# Designing an antibody Fv against aspartate 1-decarboxylase

The target is aspartate 1-decarboxylase from Fibrobacterota: MTRRFLSAKLRDIVVTGAFIDYEGSITLDENYLEQTGILPFEEVHVLNVDTGTRFVTYAIKGKRGSGAVELNGPAAHLGKPGDRIMVLTYAYLTAEDIPHHKPRIVSILPK

The starting Fv, numbered sequentially along each chain, is: VH: QVQLLESGAELARPGASVKLSCKASGYLSSGPGWQWVRQRPGQGLEWIGAIDLDQGYIRYSQKFKGKATLTADTSSSTASMQLSSLASEDSAVYYCARYYKINYYWGQGTSVTVSS VL: DIQMTQSPSSLSASLGGKVTITCKANQDISSYLAWYQHKPGKGPRLLIYYTSTLQSGISSRFSGSGSGRDYSFSISNLEPEDAATYYCLQEYSKKLTFGGGTKLEIK

The two are predicted to dock like this:
Amino acid sequence: MTRRFLSAKLRDIVVTGAFIDYEGSITLDENYLEQTGILPFEEVHVLNVDTGTRFVTYAIKGKRGSGAVELNGPAAHLGKPGDRIMVLTYAYLTAEDIPHHKPRIVSILPK
Amino acid sequence: QVQLLESGAELARPGASVKLSCKASGYLSSGPGWQWVRQRPGQGLEWIGAIDLDQGYIRYSQKFKGKATLTADTSSSTASMQLSSLASEDSAVYYCARYYKINYYWGQGTSVTVSS
Amino acid sequence: DIQMTQSPSSLSASLGGKVTITCKANQDISSYLAWYQHKPGKGPRLLIYYTSTLQSGISSRFSGSGSGRDYSFSISNLEPEDAATYYCLQEYSKKLTFGGGTKLEIK
Repeated sequence: MTRRFLSAKLRDIVVTGAFIDYEGSITLDENYLEQTGILPFEEVHVLNVDTGTRFVTYAIKGKRGSGAVELNGPAAHLGKPGDRIMVLTYAYLTAEDIPHHKPRIVSILPK
Repeated sequence: QVQLLESGAELARPGASVKLSCKASGYLSSGPGWQWVRQRPGQGLEWIGAIDLDQGYIRYSQKFKGKATLTADTSSSTASMQLSSLASEDSAVYYCARYYKINYYWGQGTSVTVSS
Repeated sequence: DIQMTQSPSSLSASLGGKVTITCKANQDISSYLAWYQHKPGKGPRLLIYYTSTLQSGISSRFSGSGSGRDYSFSISNLEPEDAATYYCLQEYSKKLTFGGGTKLEIK
């Protein structure tokens, strides 16, 4: 039996671009992916703090150190540059794993 | 401290080709993609094309397909545009731009003059 | 393909006056509309992005409004330096599309 739990949460990030013409995804600075353990092509939930919108897409790598937070394809309808967002992942855990589970929560503050 | 360093003015004969370049420095060096536009004398700004190799994105205005060829070099943060089969109508000022955090940053322009 | 219809194509106005320029898109561009000033020998200068957000360092005499397909741009208290050609630019698509431009003369 498995139950779904928060696995990673990337918070306090600001959208740096929205590109309707690109393949649907969210581009995240590779440093952000490494800090959260989010993998390329992993399913992510995006919460837009400024609009209240919640949507699902997948993550792709942005250039390390670029600060990239880019909404691509259909995701570009659900936010704009300057919006504050959070990115979440979830994992299915067995009863054996649940007592030891610690989600990775990372805050990136705009400078 | 934002700089786009553009190649110099070109004088060419009809039928020739020229290659224009645009190099980004500072924080523009890691931006997503490049844009190219031109302005012919007495005309408005025309979009030529865009390139973002990291996204596998290269697009041209219908008018410039076969005329313009866009390339980019990520290691040197340089974009290039080759204009082929030049005609008098291609005499214009050509601008490049780099995207960085919600804005496009434009160069000062490179003049191309096609005369016989 | 997104098309921008900008009007008028030219304007003449007096110092201290106000002018308004419009752009209409052939589809909804979700407020991804910028306004540029262009003078001969210089690169396009960004004035306003995302319909109404003033670029850093740009005078509040410039303003923008609109939504959907219909957008407006105004310059108040006209100064001699405002003589230029003004363009709207849709940034909804990376296939950028400029309006036809409005040449502003100050008399």

All structures and binding effects described here are computed, and none is measured.

## The loops around target residues 16–22 and 76–81

Round 1: What do VH P32M, VH D54N and VL K94R do?

Result: The variant is far less likely to bind, by the model, and is dropped. Originally VH Pro32 rests against target Phe19 and Glu70, VL Lys94 hydrogen-bonds to target Asp21 and Tyr22, and VH Asp54 has no stable contact. The variant finds no reliable binding position, so the cause is unclear.

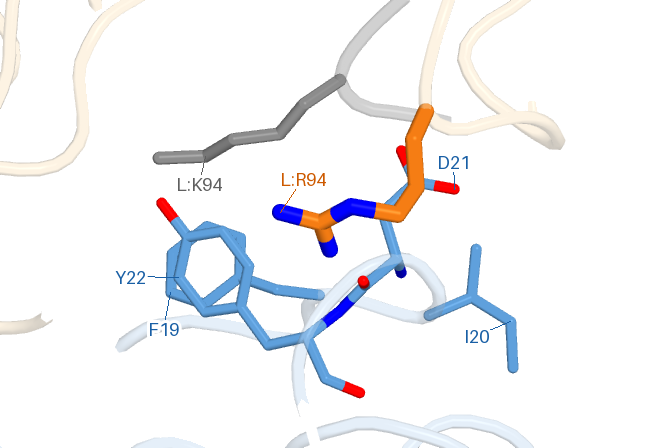
VL K94R, overlaid on the earlier pose near target Phe19, Asp21 and Tyr22, with the old side chain gray, the new orange and target residues blue. The close-ups each come from a single predicted structure, whose polar contacts are dashed; a bond that most other predictions lack is treated as absent in the text.

Round 2: How do VH K101L, VL Y32H and VL Y92L fare?

Result: They are predicted to improve binding and enter the working design. VL His32 keeps the tyrosine's hydrogen bond to the target Gly79 backbone and adds one to the Ala76 backbone. VL Leu92 trades target His77 for Ala76 and forms a backbone-to-backbone bond with Ile20, while VL Ser30 gains a bond to His77. Smaller side chains may let the light chain settle closer. VH Leu101 only grazes target Thr16, where lysine packed.

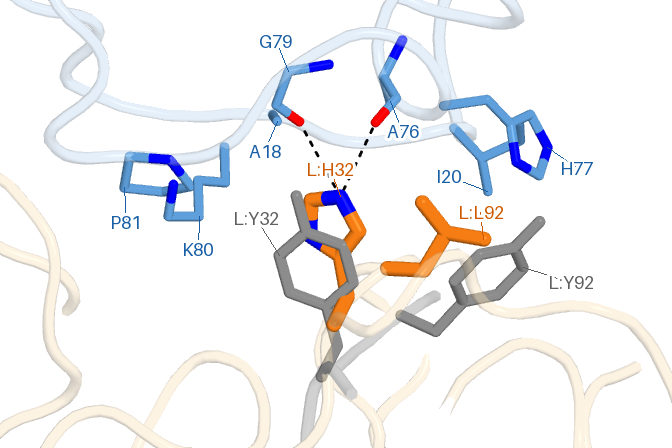
VL Y32H and Y92L near target Ile20, Ala76, His77 and Gly79.

Round 3: What about VL H32Y with VL L92F?

Result: The pair is expected to reduce affinity and is not kept. The larger rings reach target Pro81 and His77, respectively, but the bonds to the Ala76 and Ile20 backbones disappear. So do those from VL Ser30 to His77 and VH Tyr57 to Asp21, and the new packing apparently cannot compensate.

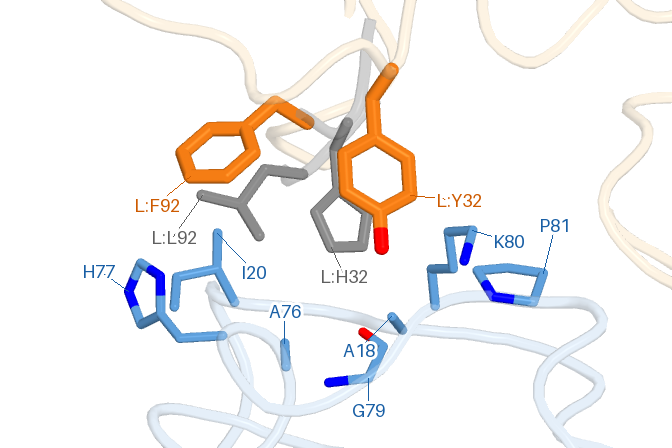
VL H32Y and L92F near target Ile20, Ala76, His77 and Pro81.

## CDR-H2, CDR-H3 and CDR-L3

Round 4: What follows from VH D54N and VH I102G?

Result: The combination is predicted to be beneficial and joins the working design. VH Gly102 gives up most of isoleucine's contact with target Pro81, while VH Asn54, like the aspartate, only brushes Lys63. Elsewhere, VH Gln55 gains a hydrogen bond to target Glu70 and VH Leu101 packs against Thr16, although VH Tyr99 loses its bond to the Thr16 backbone. Less negative charge near Glu70, or a more flexible CDR-H3, may be responsible.

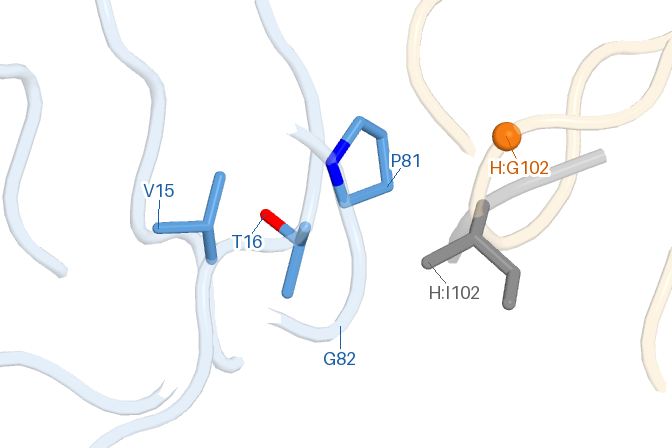
VH I102G near target Thr16 and Pro81.

Round 5: How does the model treat VH Y57R, L101F and G102E?

Result: They are predicted to impair binding and are discarded. VH Tyr57 hydrogen-bonds to target Asp21 and lies against Tyr22, whereas arginine holds neither, despite a charge that could suit aspartate. VH Phe101 shifts from target Thr16 to Val14, VH Glu102 meets Pro81, and the bond from VH Gln55 to Glu70 is lost.

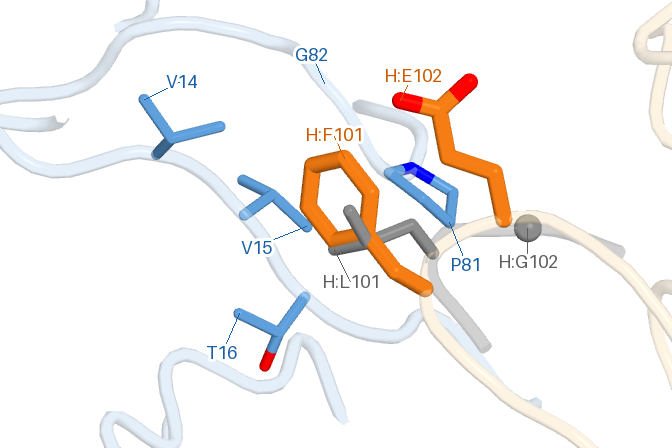
VH L101F and G102E near target Val14, Thr16 and Pro81.

Round 6: What happens with VL L92V, S93H and K94Y?

Result: A large drop in affinity is expected, and the working design stands. The original CDR-L3 residues grip target Ile20, Asp21 and Tyr22 through backbone and side-chain hydrogen bonds. With all three replaced, the model cannot place the antibody confidently, which suggests that this loop is an anchor.

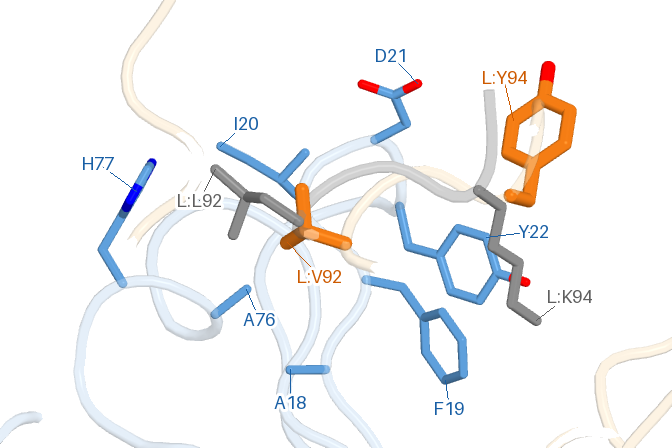
VL L92V and K94Y near target Phe19, Ile20, Asp21 and Tyr22.

Round 7: What is the effect of VH Y99Q with VH G102Y?

Result: This variant is less likely to bind, by the model, and is set aside. The ring of VH Tyr99 covers target Gly17 and Phe19, while the smaller, polar glutamine scarcely reaches Phe19. VH Tyr102 adds packing on target Pro81 and Gly82, seemingly a poor exchange, and VH Leu101 leaves Thr16.

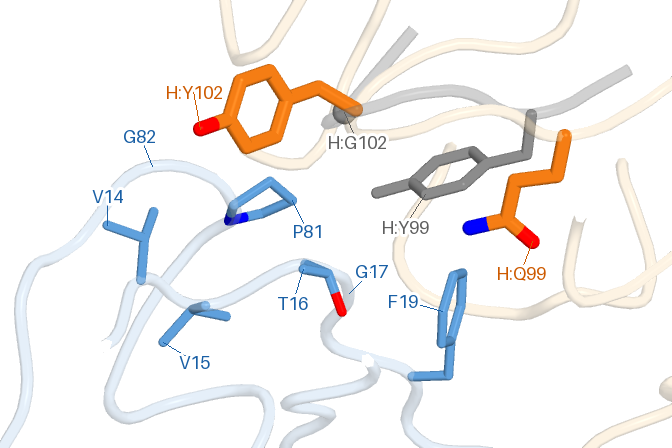
VH Y99Q and G102Y near target Gly17, Phe19, Pro81 and Gly82.

## CDR-L1 and other loop positions

Round 8: How do VH Y99K and VL S30T compare?

Result: They are predicted to be strongly deleterious and are dropped. Lysine puts a charge in place of the ring lying on target Phe19, and threonine adds a methyl where VL Ser30 bonds to target His77. No dependable complex emerges to show which matters more.

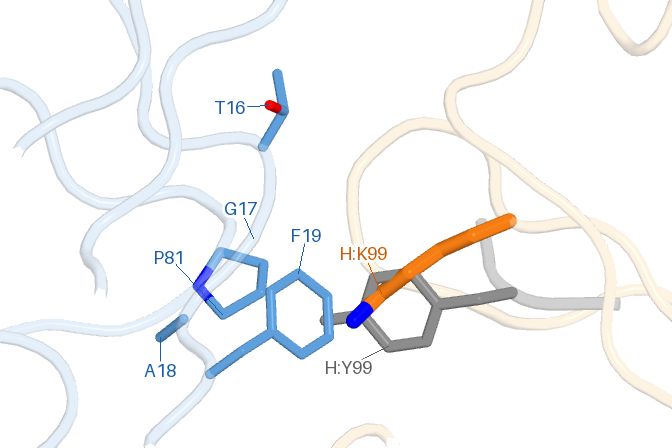
VH Y99K near target Gly17 and Phe19.

Round 9: What do VL Q27N and VL S30Y bring?

Result: Lower affinity is expected, so neither is kept. VL position 27 has no lasting contact with either side chain. VL Tyr30 loses serine's hold on target His77, and VL His32 loses both bonds to the target backbone. The ring may be too long to take serine's place.

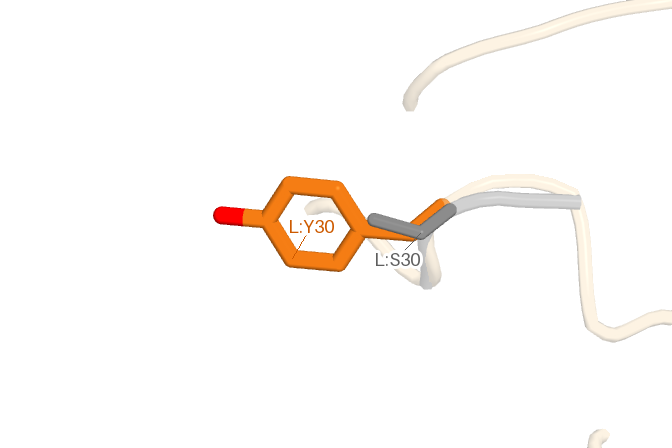
VL S30Y, with the old binder overlaid on the new pose and no target residue close enough to draw.

Round 10: What comes of VH Y57I, VL L92F and VL K94R?

Result: The set is predicted to be roughly neutral, and the working design stays. VL Arg94 forms salt bridges with target Asp21 and Glu70, and VL Phe92 keeps the Ile20 backbone bond while adding His77 contact. However, VH Ile57 cannot hydrogen-bond to Asp21, and VL His32 loses its bonds to the target backbone. Gains and losses appear to cancel. Arginine at VL 94, also present in round 1, can evidently be accommodated.

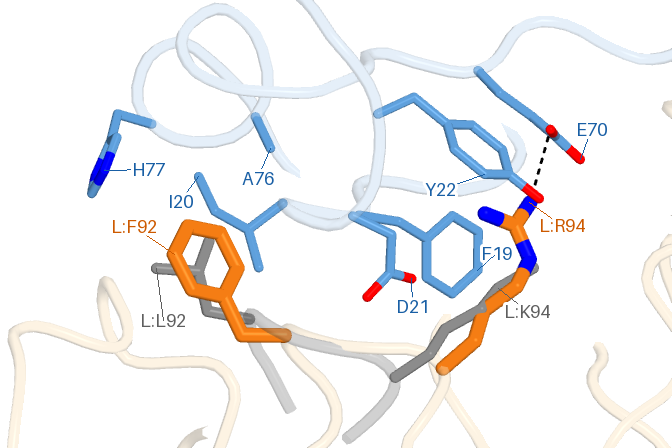
VL L92F and K94R near target Ile20, Asp21, Glu70 and His77.

Round 11: How do VL S30K and VL S93W perform?

Result: The pair is predicted to impair binding and is left behind. VL Lys30 still touches target His77, and VL Trp93 lies against Ile20 and Asp21, but the serines' hydrogen bonds to His77 and Asp21 are gone, as are those of VL His32. Bulk seems a poor substitute for a well-placed hydroxyl.

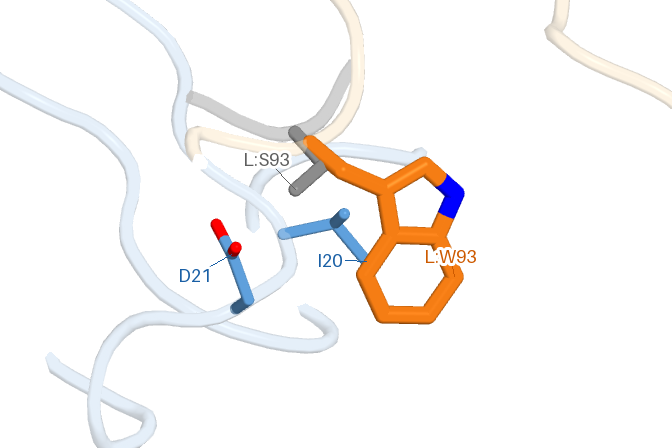
VL S93W near target Ile20 and Asp21.

Round 12: What happens when VL H32Y accompanies VL S93I?

Result: Binding becomes less likely, by the model, and the variant is dropped. VL Tyr32 touches target Pro81 but makes neither of histidine's bonds, and VL Ile93 sets a nonpolar group against charged target Asp21. The bonds from VL Ser30 to His77 and VL Leu92 to Ile20 also vanish.

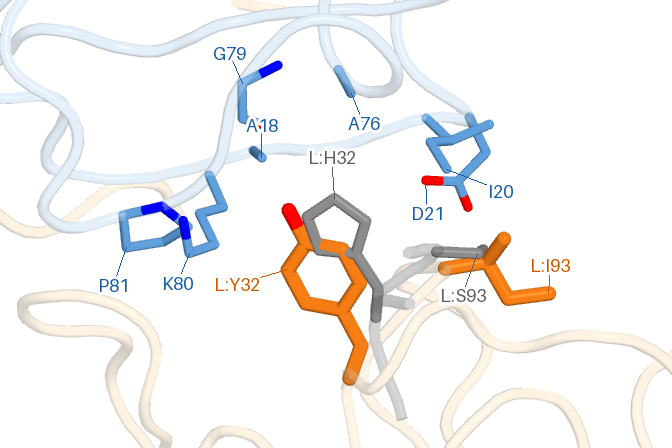
VL H32Y and S93I near target Asp21, Gly79 and Pro81.

Round 13: And when VL H32Y accompanies VL Y50H?

Result: Little change in affinity is expected, and the working design is retained. Here VL Tyr32 bonds to the backbones of both target Ala76 and Gly79 and packs against Ala18, while VL His50 loses tyrosine's contact with Lys80. Keeping those bonds may matter more than which ring supplies them.

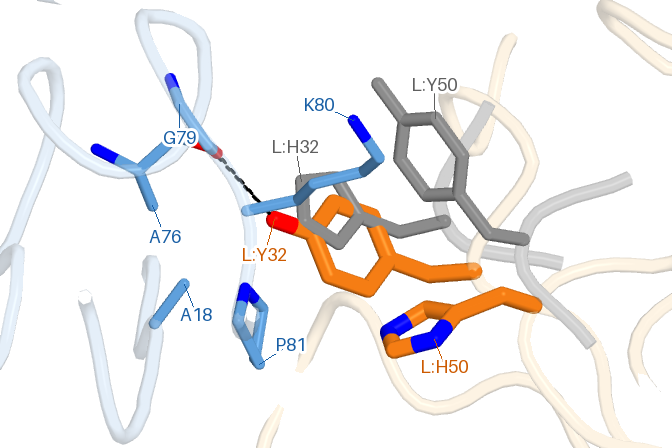
VL H32Y and Y50H near target Ala18, Ala76, Gly79 and Lys80.

## The heavy chain near target Phe19

Round 14: What do VH Y57R and VH Y99R do together?

Result: They are predicted to be deleterious and are not adopted. VH Arg57 again abandons target Asp21 and Tyr22. VH Arg99 still meets target Phe19 and bonds to the Thr16 backbone, but loses Gly17, and VH Leu101 no longer packs on Thr16. Flexible, charged chains apparently replace these rings poorly.

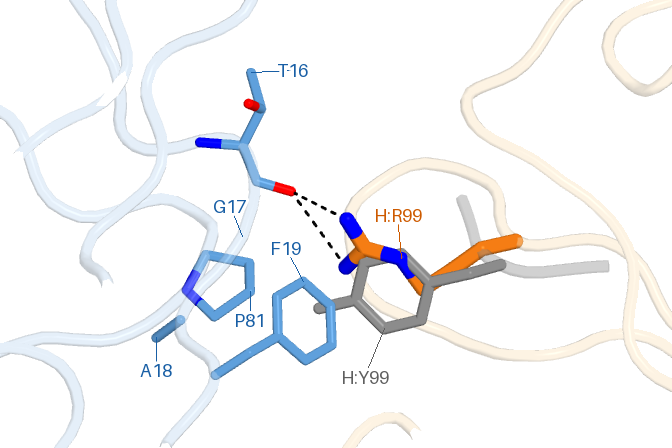
VH Y99R near target Thr16, Gly17 and Phe19.

Round 15: How do VH G33L and VL S31N fare?

Result: They are expected to enhance affinity and become part of the working design. VH Gly33 has no stable contact, whereas leucine lays a hydrophobic side chain against target Phe19. VL position 31 stays clear of the target before and after. The leucine is therefore the likelier cause, though it is not tested alone.

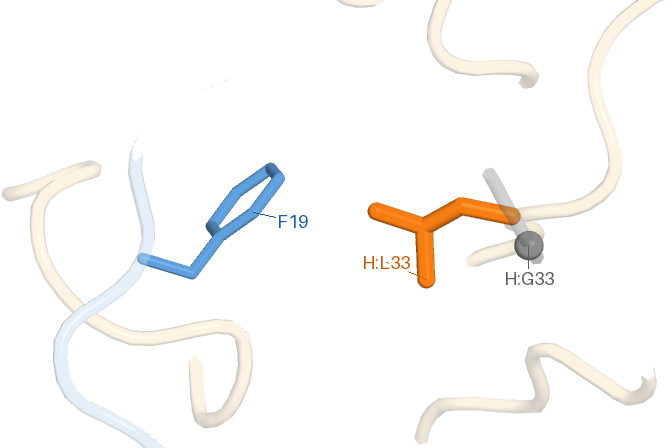
VH G33L beside target Phe19.

Round 16: What follows from VH Y99W with VL L92A?

Result: The pair is predicted to impair binding and is discarded. VH Trp99 extends beyond target Phe19 to Gly17 and Pro81 and bonds to the Thr16 backbone. VL Ala92 keeps its backbone bond but loses leucine's packing on target Ile20 and Ala76. Bonds to target Asp21, Glu70 and Gly79 break elsewhere, and VH Asp52 comes close to the like-charged Glu70, probably outweighing the gains.

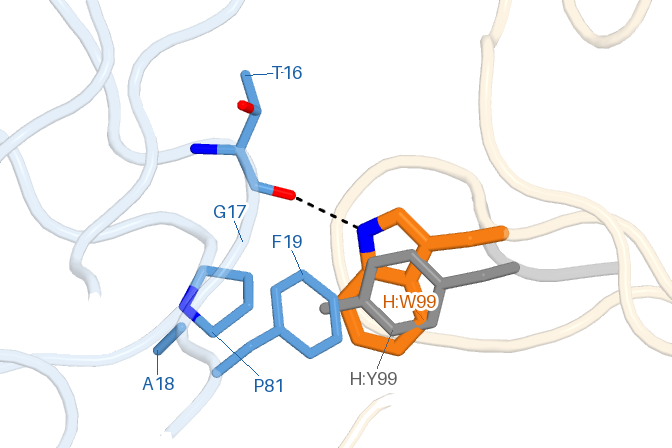
VH Y99W near target Thr16, Gly17, Phe19 and Pro81.

## The whole interface

The best design comes from round 15 and carries VH G33L, D54N, K101L and I102G with VL S31N, Y32H and Y92L. By the model, it is far more likely to bind than the starting Fv, and its interface is confidently predicted.

Its sequence is: VH: QVQLLESGAELARPGASVKLSCKASGYLSSGPLWQWVRQRPGQGLEWIGAIDLNQGYIRYSQKFKGKATLTADTSSSTASMQLSSLASEDSAVYYCARYYLGNYYWGQGTSVTVSS VL: DIQMTQSPSSLSASLGGKVTITCKANQDISNHLAWYQHKPGKGPRLLIYYTSTLQSGISSRFSGSGSGRDYSFSISNLEPEDAATYYCLQELSKKLTFGGGTKLEIK

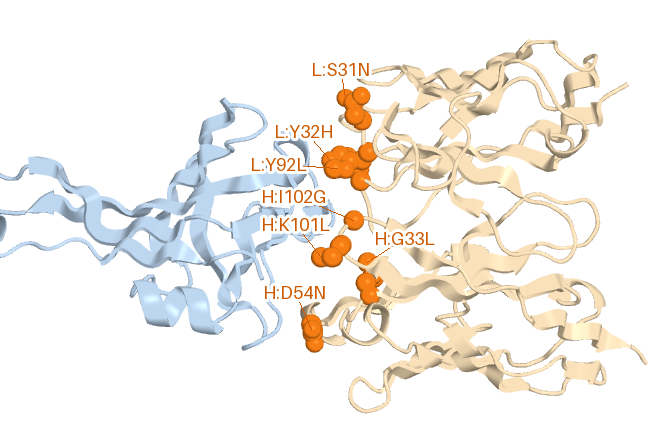
The final complex, with the target pale blue, the binder pale orange and side chains that differ from the start as orange spheres.

The predictions favor hydrophobic cover for target Phe19, from leucine at VH 33 and tyrosine at VH 99. Around target Ile20 and Asp21, they favor leucine at VL 92, serine at VL 93, a long basic side chain at VL 94 and tyrosine at VH 57. Along target residues 76–80, they favor serine at VL 30 for His77 and a ring at VL 32 that bonds to the backbone, most simply histidine. Near target Glu70, neutral amides at VH 54 and 55 appear suitable.

They disfavor bulky replacements for the two serines, arginine at VH 57, losing tyrosine at VH 99, and rewriting VL 92–94 at once. Because every round combines mutations, these single-position preferences are inferences. Overall, the model tends to prefer preserving the hydrogen-bond network over adding larger side chains that disturb it.